Scientist: The starting design is a nanobody against a gammaproteobacterial protein annotated as 1-(5-phosphoribosyl)-5-((5-phosphoribosylamino)methylideneamino)imidazole-4-carboxamide isomerase.

Target: MTLPEKLNIHKRSSELELVYPNNYSVRLSAEYLRVFSPSAEVQGHAQGKDILQYGKRNVQFLDIEPQGNYAIKINFSDGHDTGIYSWDYLYELATEYEKNWANYLERLSREKKSRTPLFIDAVTD

Starting binder: QLQLVESGGGLVQAGGSMRLSCAASRNIILYTMGWHRQAPGKQRELVAKIFIESTGYADSVKGRFTISRDNTKNTVYLQMNSLKVEDTAVYYCAAEESEDEWDYWGQGTQVTVSS

In silico complex, binder last:
Amino acid sequence: MTLPEKLNIHKRSSELELVYPNNYSVRLSAEYLRVFSPSAEVQGHAQGKDILQYGKRNVQFLDIEPQGNYAIKINFSDGHDTGIYSWDYLYELATEYEKNWANYLERLSREKKSRTPLFIDAVTD
Amino acid sequence: QLQLVESGGGLVQAGGSMRLSCAASRNIILYTMGWHRQAPGKQRELVAKIFIESTGYADSVKGRFTISRDNTKNTVYLQMNSLKVEDTAVYYCAAEESEDEWDYWGQGTQVTVSS
């Protein structure tokens, strides 16, 4: 189990900061955590069957709760509250950030989706 | 607000042992918890810290002091063994929420080690 030495929750920027040994520290945005949620709703029930998450640019943390000593549950502002992030999965997300994010942006482009929520009817006609 | 209350301090002879407790007013599992001490005329110093199972100690107490926690009781402990006169201080429990700052402090408990 790859446990951080410290966890910082940055509420204004909606970032989770993980501090590891050897001066390795990373800030993971709520959007990144949301779109890579380990929930079955996102990951699907079989490997390689994940469901593309989009329109999540403005998602924020509502609450972060411990799940025993081995994980946290994150409640997001879009109503997603089923993701249980193990410390090992958080470490994977931290160390694979560049690869994961690049692949995510490429997939958004390929599937003609956007990070930006759709709100055309609410603002401009 | 997180409130922290220390207990367990007192007078002990050199070579003795003592266990300090820090009771928190709510769940502390996601906080980094620490024990600090301040001897007369000295600056306050971090003695031990714990996050989940990850612990750290000041060199002056390694092998003698052990920090632990009981998550069911929202309590952090400092077991102090092989006590020395120089361990005499007011001991403070603290919690770190963000940005490498100790945001919450207890009022302290006196530990006096007599020769």
């Amino acid at each position: 189990m790859t446990l951080p030495e410290k966890l910082n929750i940055h509420k204004r920027s909606s970032e989770l900061e993980l501090v590891y040994p050897n001066n390795y520290s990373v800030r993971l945005s709520a959007e990144y955590l949301r779109v890579f949620s380990p929930s079955a709703e996102v990951q699907g029930h079989a490997q390689g069957k994940d469901i593309l998450q989009y329109g999540k640019r403005n998602v924020q943390f509502l609450d972060i709760e411990p799940q025993g000593n081995y994980a946290i549950k994150i409640n997001f502002s879009d109503g997603h509250d089923t993701g249980i992030y193990s410390w090992d999965y958080l470490y994977e997300l931290a160390t694979e950030y560049e690869k994961n994010w690049a692949n995510y942006l490429e997939r958004l482009s390929r599937e003609k989706k956007s990070r930006t929520p759709l709100f055309i009817d609410a603002v401009t006609d | 607000q997180l409130q922290l209350v220390e207990s367990g301090g007192g007078l002990v002879q050199a070579g003795g042992s003592m266990r300090l407790s820090c009771a928190a007013s709510r769940n502390i599992i996601l906080y980094t918890m620490g024990w600090h001490r301040q001897a007369p005329g000295k600056q306050r110093e971090l003695v031990a810290k714990i996050f989940i199972e990850s612990t750290g100690y000041a060199d002056s107490v390694k092998g003698r002091f052990t920090i632990s926690r009981d998550n069911t009781k929202n309590t952090v402990y400092l077991q102090m063994n092989s006590l020395k006169v120089e361990d005499t201080a007011v001991y403070y429990c603290a919690a770190e929420e963000s940005e490498d700052e100790w945001d919450y402090w207890g009022q302290g408990t006196q530990v006096t080690v007599s020769s």

Numbering is sequential along each chain, not by an antibody scheme. How does the binder sit?

Colleague: Its placement on the target is uncertain. All the structures and outcomes here are computed predictions about the interface, not measurements.

Scientist: Each candidate adds a mutation to the template, the best design so far. How does E53L, in CDR2, alter the interaction?

Colleague: The predicted interaction is diminished. Leucine replaces a negative charge with a hydrophobic group, but neither version docks reliably enough to show why that hurts.

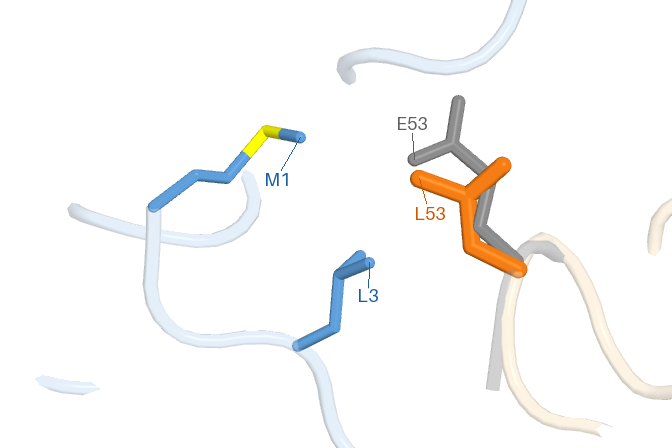
E53L, with the old side chain gray, the new one orange, and target Met1 and Leu3 blue. Only one of the repeated predictions is pictured each time, with dashes for its possible hydrogen bonds; the text follows the consensus of the predictions, so the two can differ.

Scientist: Does I52W, next door, help or harm binding?

Colleague: It harms predicted binding. Tryptophan is much bulkier than isoleucine, though with the placement still unsettled, no particular clash can be blamed.

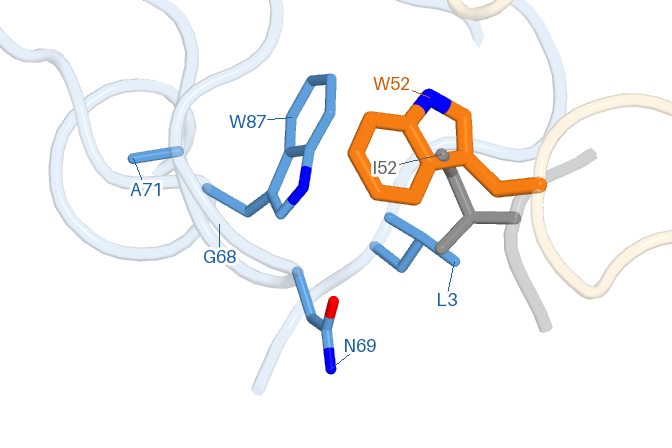
I52W with target Leu3, Asn69 and Trp87.

Scientist: Does E99S, in CDR3, leave binding unchanged?

Colleague: Yes, predicted binding is about the same, so the template stays. Trading this charge for a small polar side chain leaves the docking unresolved.

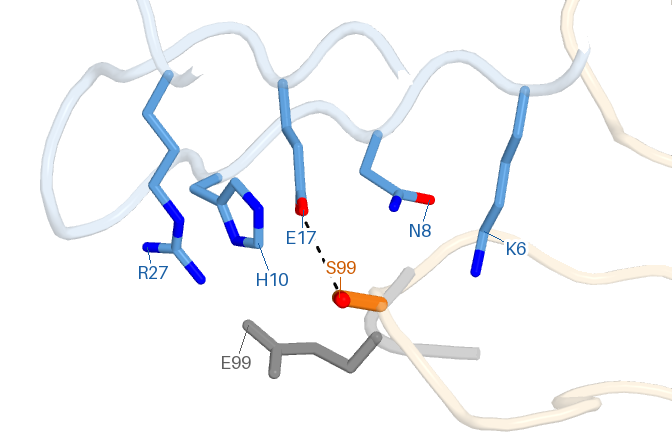
E99S with target Lys6, His10 and Glu17.

Scientist: Does D100E, also in CDR3, leave affinity intact?

Colleague: No, predicted affinity drops. Glutamate carries the same charge one carbon farther out, and there are no trustworthy contacts to explain the loss.

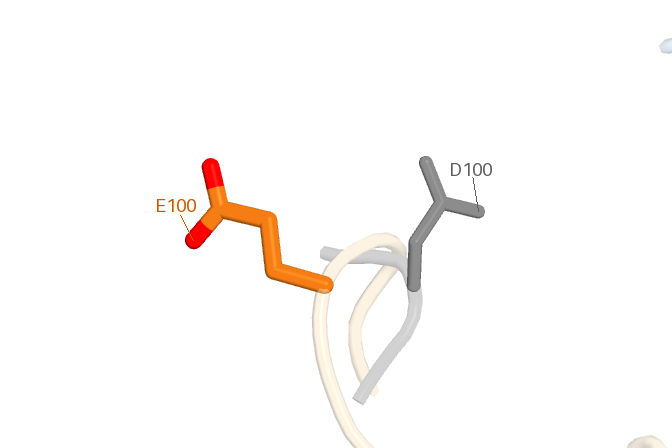
D100E, with the old binder laid onto the new pose and no target residue close enough to draw.

Scientist: Does F51V, in CDR2, tighten or loosen the complex?

Colleague: It loosens the modelled complex. Losing the aromatic ring may cost packing surface, although both placements are uncertain.

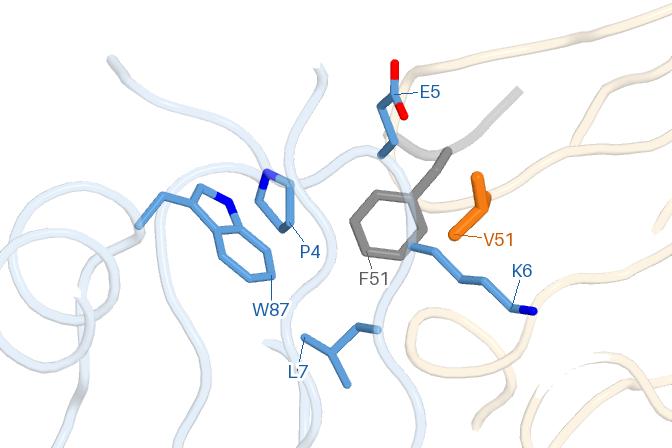
F51V with target Pro4, Glu5, Lys6 and Leu7.

Scientist: After I52Y, does binding go down?

Colleague: Yes, it is predicted to. Like tryptophan, tyrosine fails to settle the binder, which suggests that large aromatics are unsuited to this position.

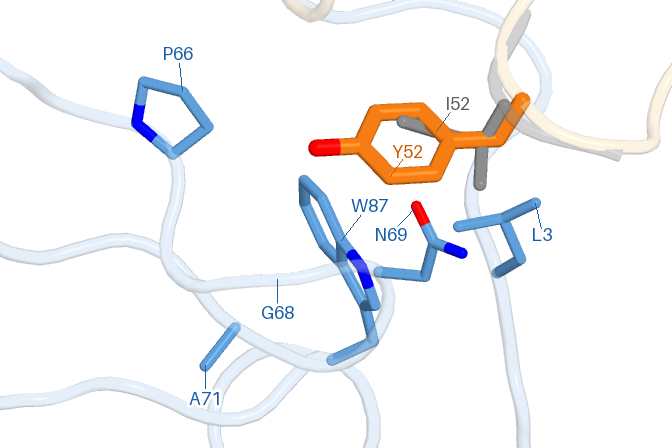
I52Y with target Leu3, Pro66, Asn69 and Trp87.

Scientist: What does I52L do to the interaction?

Colleague: The predicted interaction is greatly enhanced, and this candidate becomes the template. The binder now has a credible placement, with its Leu52 against target Pro4, in a loop, and Trp87, in a helix. Leucine is the same size as isoleucine but branches farther from the backbone, so shape probably governs the fit against those rings.

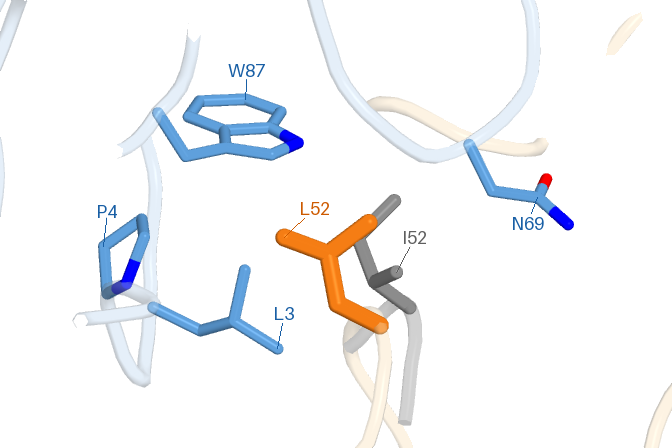
I52L with target Leu3, Pro4, Asn69 and Trp87.

Scientist: Does I29F, in CDR1, help or harm?

Colleague: It harms predicted binding. The binder's Ile29 rests on target Pro66 and Asn69, and phenylalanine keeps both while reaching Trp87. Elsewhere, binder Glu99 escapes the like charge of target Glu17, but binder Asn71 loses its hydrogen bond to target Asn69. Accommodating the ring may cost more than it gains.

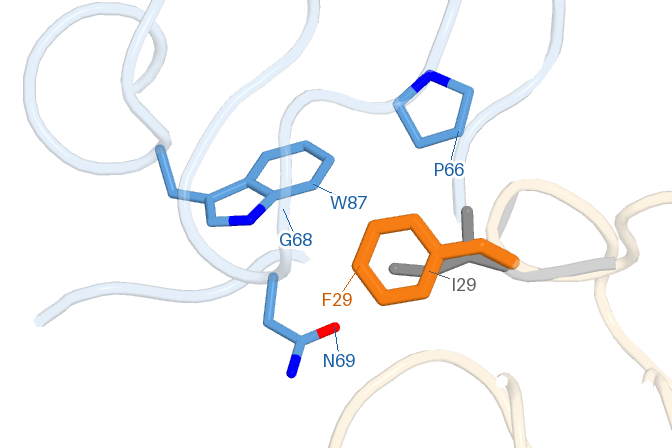
I29F with target Pro66, Asn69 and Trp87.

Scientist: Is binding unchanged by S54H, in CDR2?

Colleague: No, computed binding goes down. Serine lies against target Glu5. Histidine keeps that contact, touches Leu3 and hydrogen-bonds to the target backbone at Leu3 and Pro4. These gains do not explain the decline.

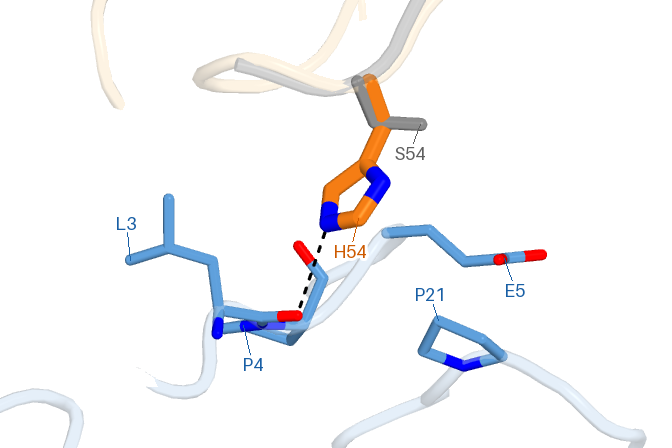
S54H with target Leu3, Pro4 and Glu5.

Scientist: Does affinity stay intact with E97Q, in CDR3?

Colleague: Predicted affinity actually increases, and the mutation joins I52L in the template. Glutamate forms a salt bridge with target Lys11. Glutamine gives that up, instead packing against target Ile9, with a hydrogen bond between their backbones. Ile9 lies in a strand, and pairing with it is plausibly worth more than the charge pair.

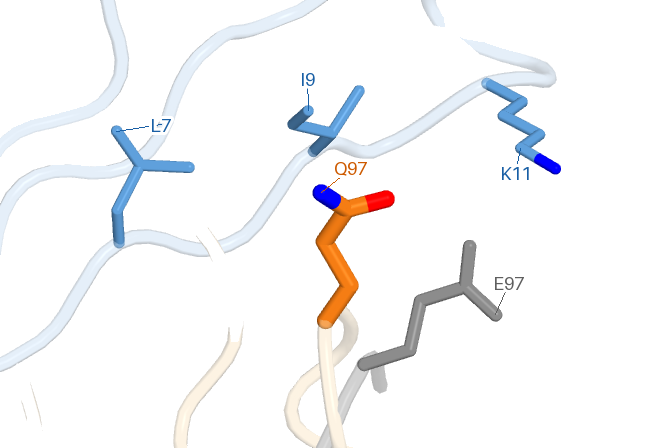
E97Q with target Leu7, Ile9 and Lys11.

Scientist: Does the reversal L52I tighten or loosen this complex?

Colleague: It loosens the modelled complex severely. Isoleucine keeps target Trp87 but exchanges Pro4 for Leu3 and Asn69, while binder Glu53 loses target Leu3. Binder Leu30 gains target Leu7, and binder Asp100 forms a salt bridge with target Lys6, without making up the difference. Branching again seems decisive.

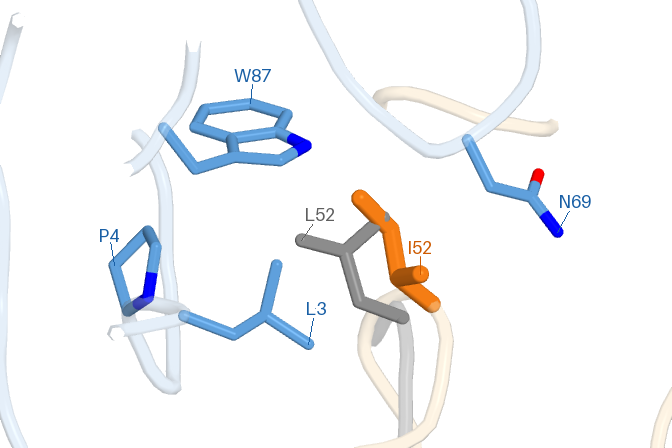
L52I with target Leu3, Pro4, Asn69 and Trp87.

Scientist: Does binding fall after L30V, in CDR1?

Colleague: Yes, predicted binding falls. Leucine spans target Ile64, Glu65, Pro66, Ile72 and Trp87, whereas valine reaches only Pro66. It appears too short for this largely hydrophobic patch. Binder Ile29 and Leu52 pick up target Asn69 and Leu3 respectively, and binder Glu99 gains a backbone hydrogen bond with target Ile9, but these do not compensate.

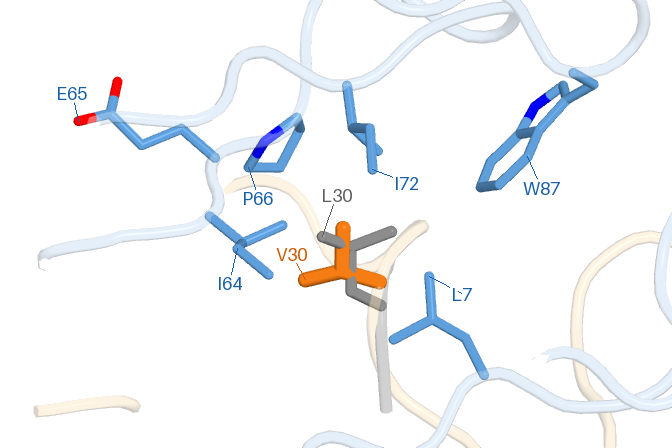
L30V with target Ile64, Glu65, Pro66, Ile72 and Trp87.

Scientist: How does S54G alter the interaction?

Colleague: The predicted interaction is sharply diminished, even though binder Asp100 gains a salt bridge with target Lys6. Serine's contact with target Glu5 disappears, and glycine makes no lasting contact of its own. It may also leave CDR2 too flexible.

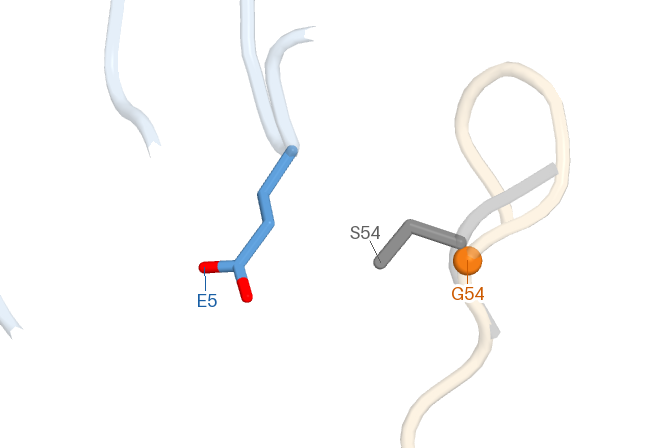
S54G with target Glu5.

Scientist: Is Q97L helpful or harmful?

Colleague: Harmful, in the prediction. Both residues pack against target Ile9 and make the backbone hydrogen bond, and binder Ile29 even gains target Asn69, so the contacts offer no explanation. Perhaps a polar amide suits a partly exposed position better than leucine does.

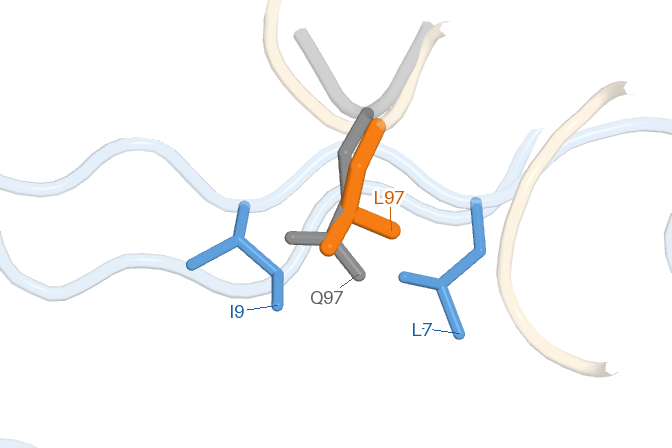
Q97L with target Leu7 and Ile9.

Scientist: Is the complex tighter or looser with E53W?

Colleague: Far looser, as modelled. Glutamate leans on target Leu3, but with tryptophan the binder no longer has a dependable placement. Since leucine also loses here, on the starting design, the position may prefer a charged or polar residue.

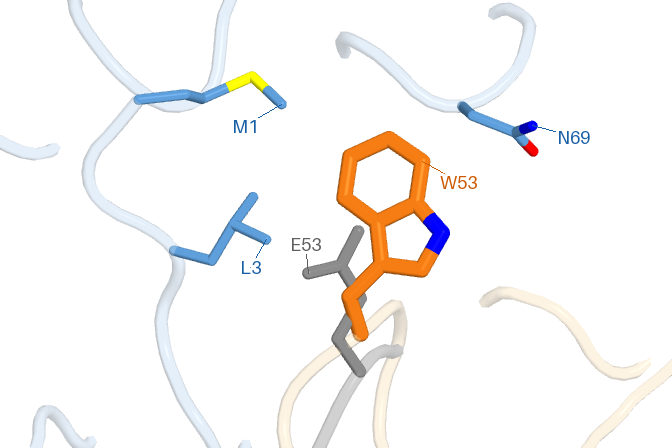
E53W with target Met1, Leu3 and Asn69.

Scientist: Does binding go down with S54N?

Colleague: Yes, expected binding goes down. Asparagine touches target Glu5 just as serine does, and binder Asp100 again pairs with target Lys6, so no lost contact accounts for it. Taken with histidine and glycine, it suggests that a side chain is needed here, but a small one.

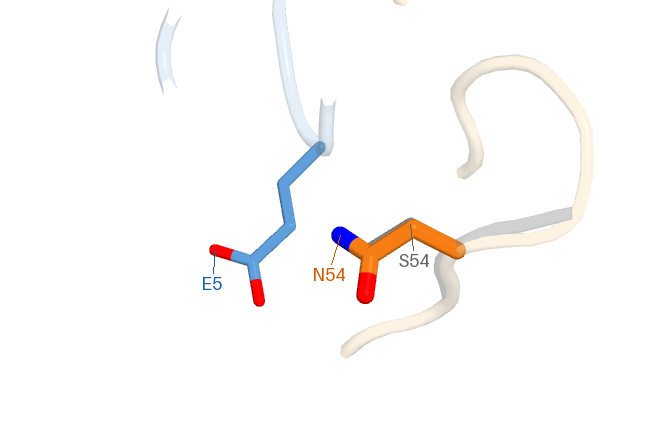
S54N with target Glu5.

Scientist: Does S98G, in CDR3, tighten or loosen the complex?

Colleague: It tightens the modelled complex and is carried into the template. Serine only grazes target Lys6, Asn8 and Ile9, and glycine just brushes the latter two, so the contacts reveal little. Glycine's backbone freedom might ease the fit of neighbouring binder Gln97 against the target strand.

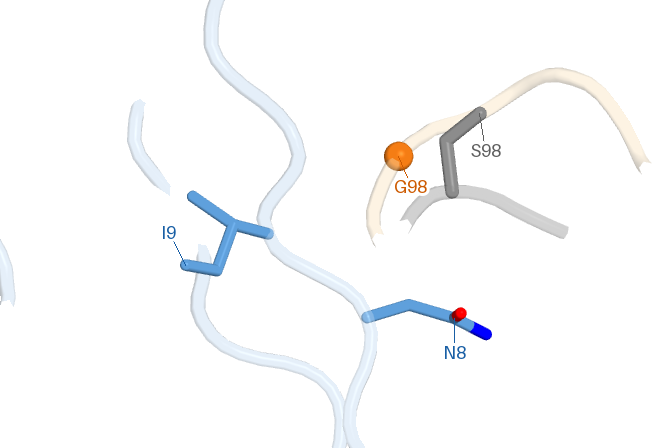
S98G with target Asn8 and Ile9.

Scientist: Which design ranks best overall?

Colleague: The one carrying I52L, E97Q and S98G. Its predicted binding is far better than the starting design's, with moderate confidence in the interface.

Final binder: QLQLVESGGGLVQAGGSMRLSCAASRNIILYTMGWHRQAPGKQRELVAKIFLESTGYADSVKGRFTISRDNTKNTVYLQMNSLKVEDTAVYYCAAEQGEDEWDYWGQGTQVTVSS

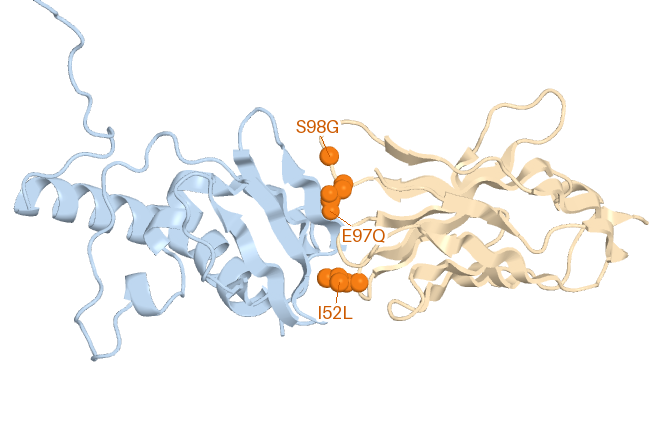
The whole final complex, with the target pale blue, the binder pale orange, and the side chains that differ from the start as orange spheres.

Scientist: So what does this target want from a binder?

Colleague: The predictions favor hydrophobic side chains of particular shapes in CDR1 and CDR2. Binder Leu30 has the reach to cover the target patch around Ile64, Pro66, Ile72 and Trp87, with binder Ile29 also on Pro66. Binder Leu52 fits target Pro4 and Trp87, and the aromatic binder Phe51 lies along target Pro4 through Leu7.

Beside these, they favor polar residues: binder Glu53 against target Leu3, and the small binder Ser54 against target Glu5. In the binder's CDR3, acidic Glu96 forms a salt bridge with target Lys6, though no candidate tests it. Neutral, polar Gln97 pairs with the backbone of target Ile9 and is followed by a flexible Gly98, while Glu99 rests on target His10.

They disfavor isoleucine or large aromatics at binder position 52, valine at 30 or 51, phenylalanine at 29, hydrophobic replacements at 53 or 97, glycine or larger side chains at 54, and glutamate at 97 or 100. Extra hydrogen bonds or salt bridges are no guarantee of better predicted binding, which seems to depend more on how well each side chain fits.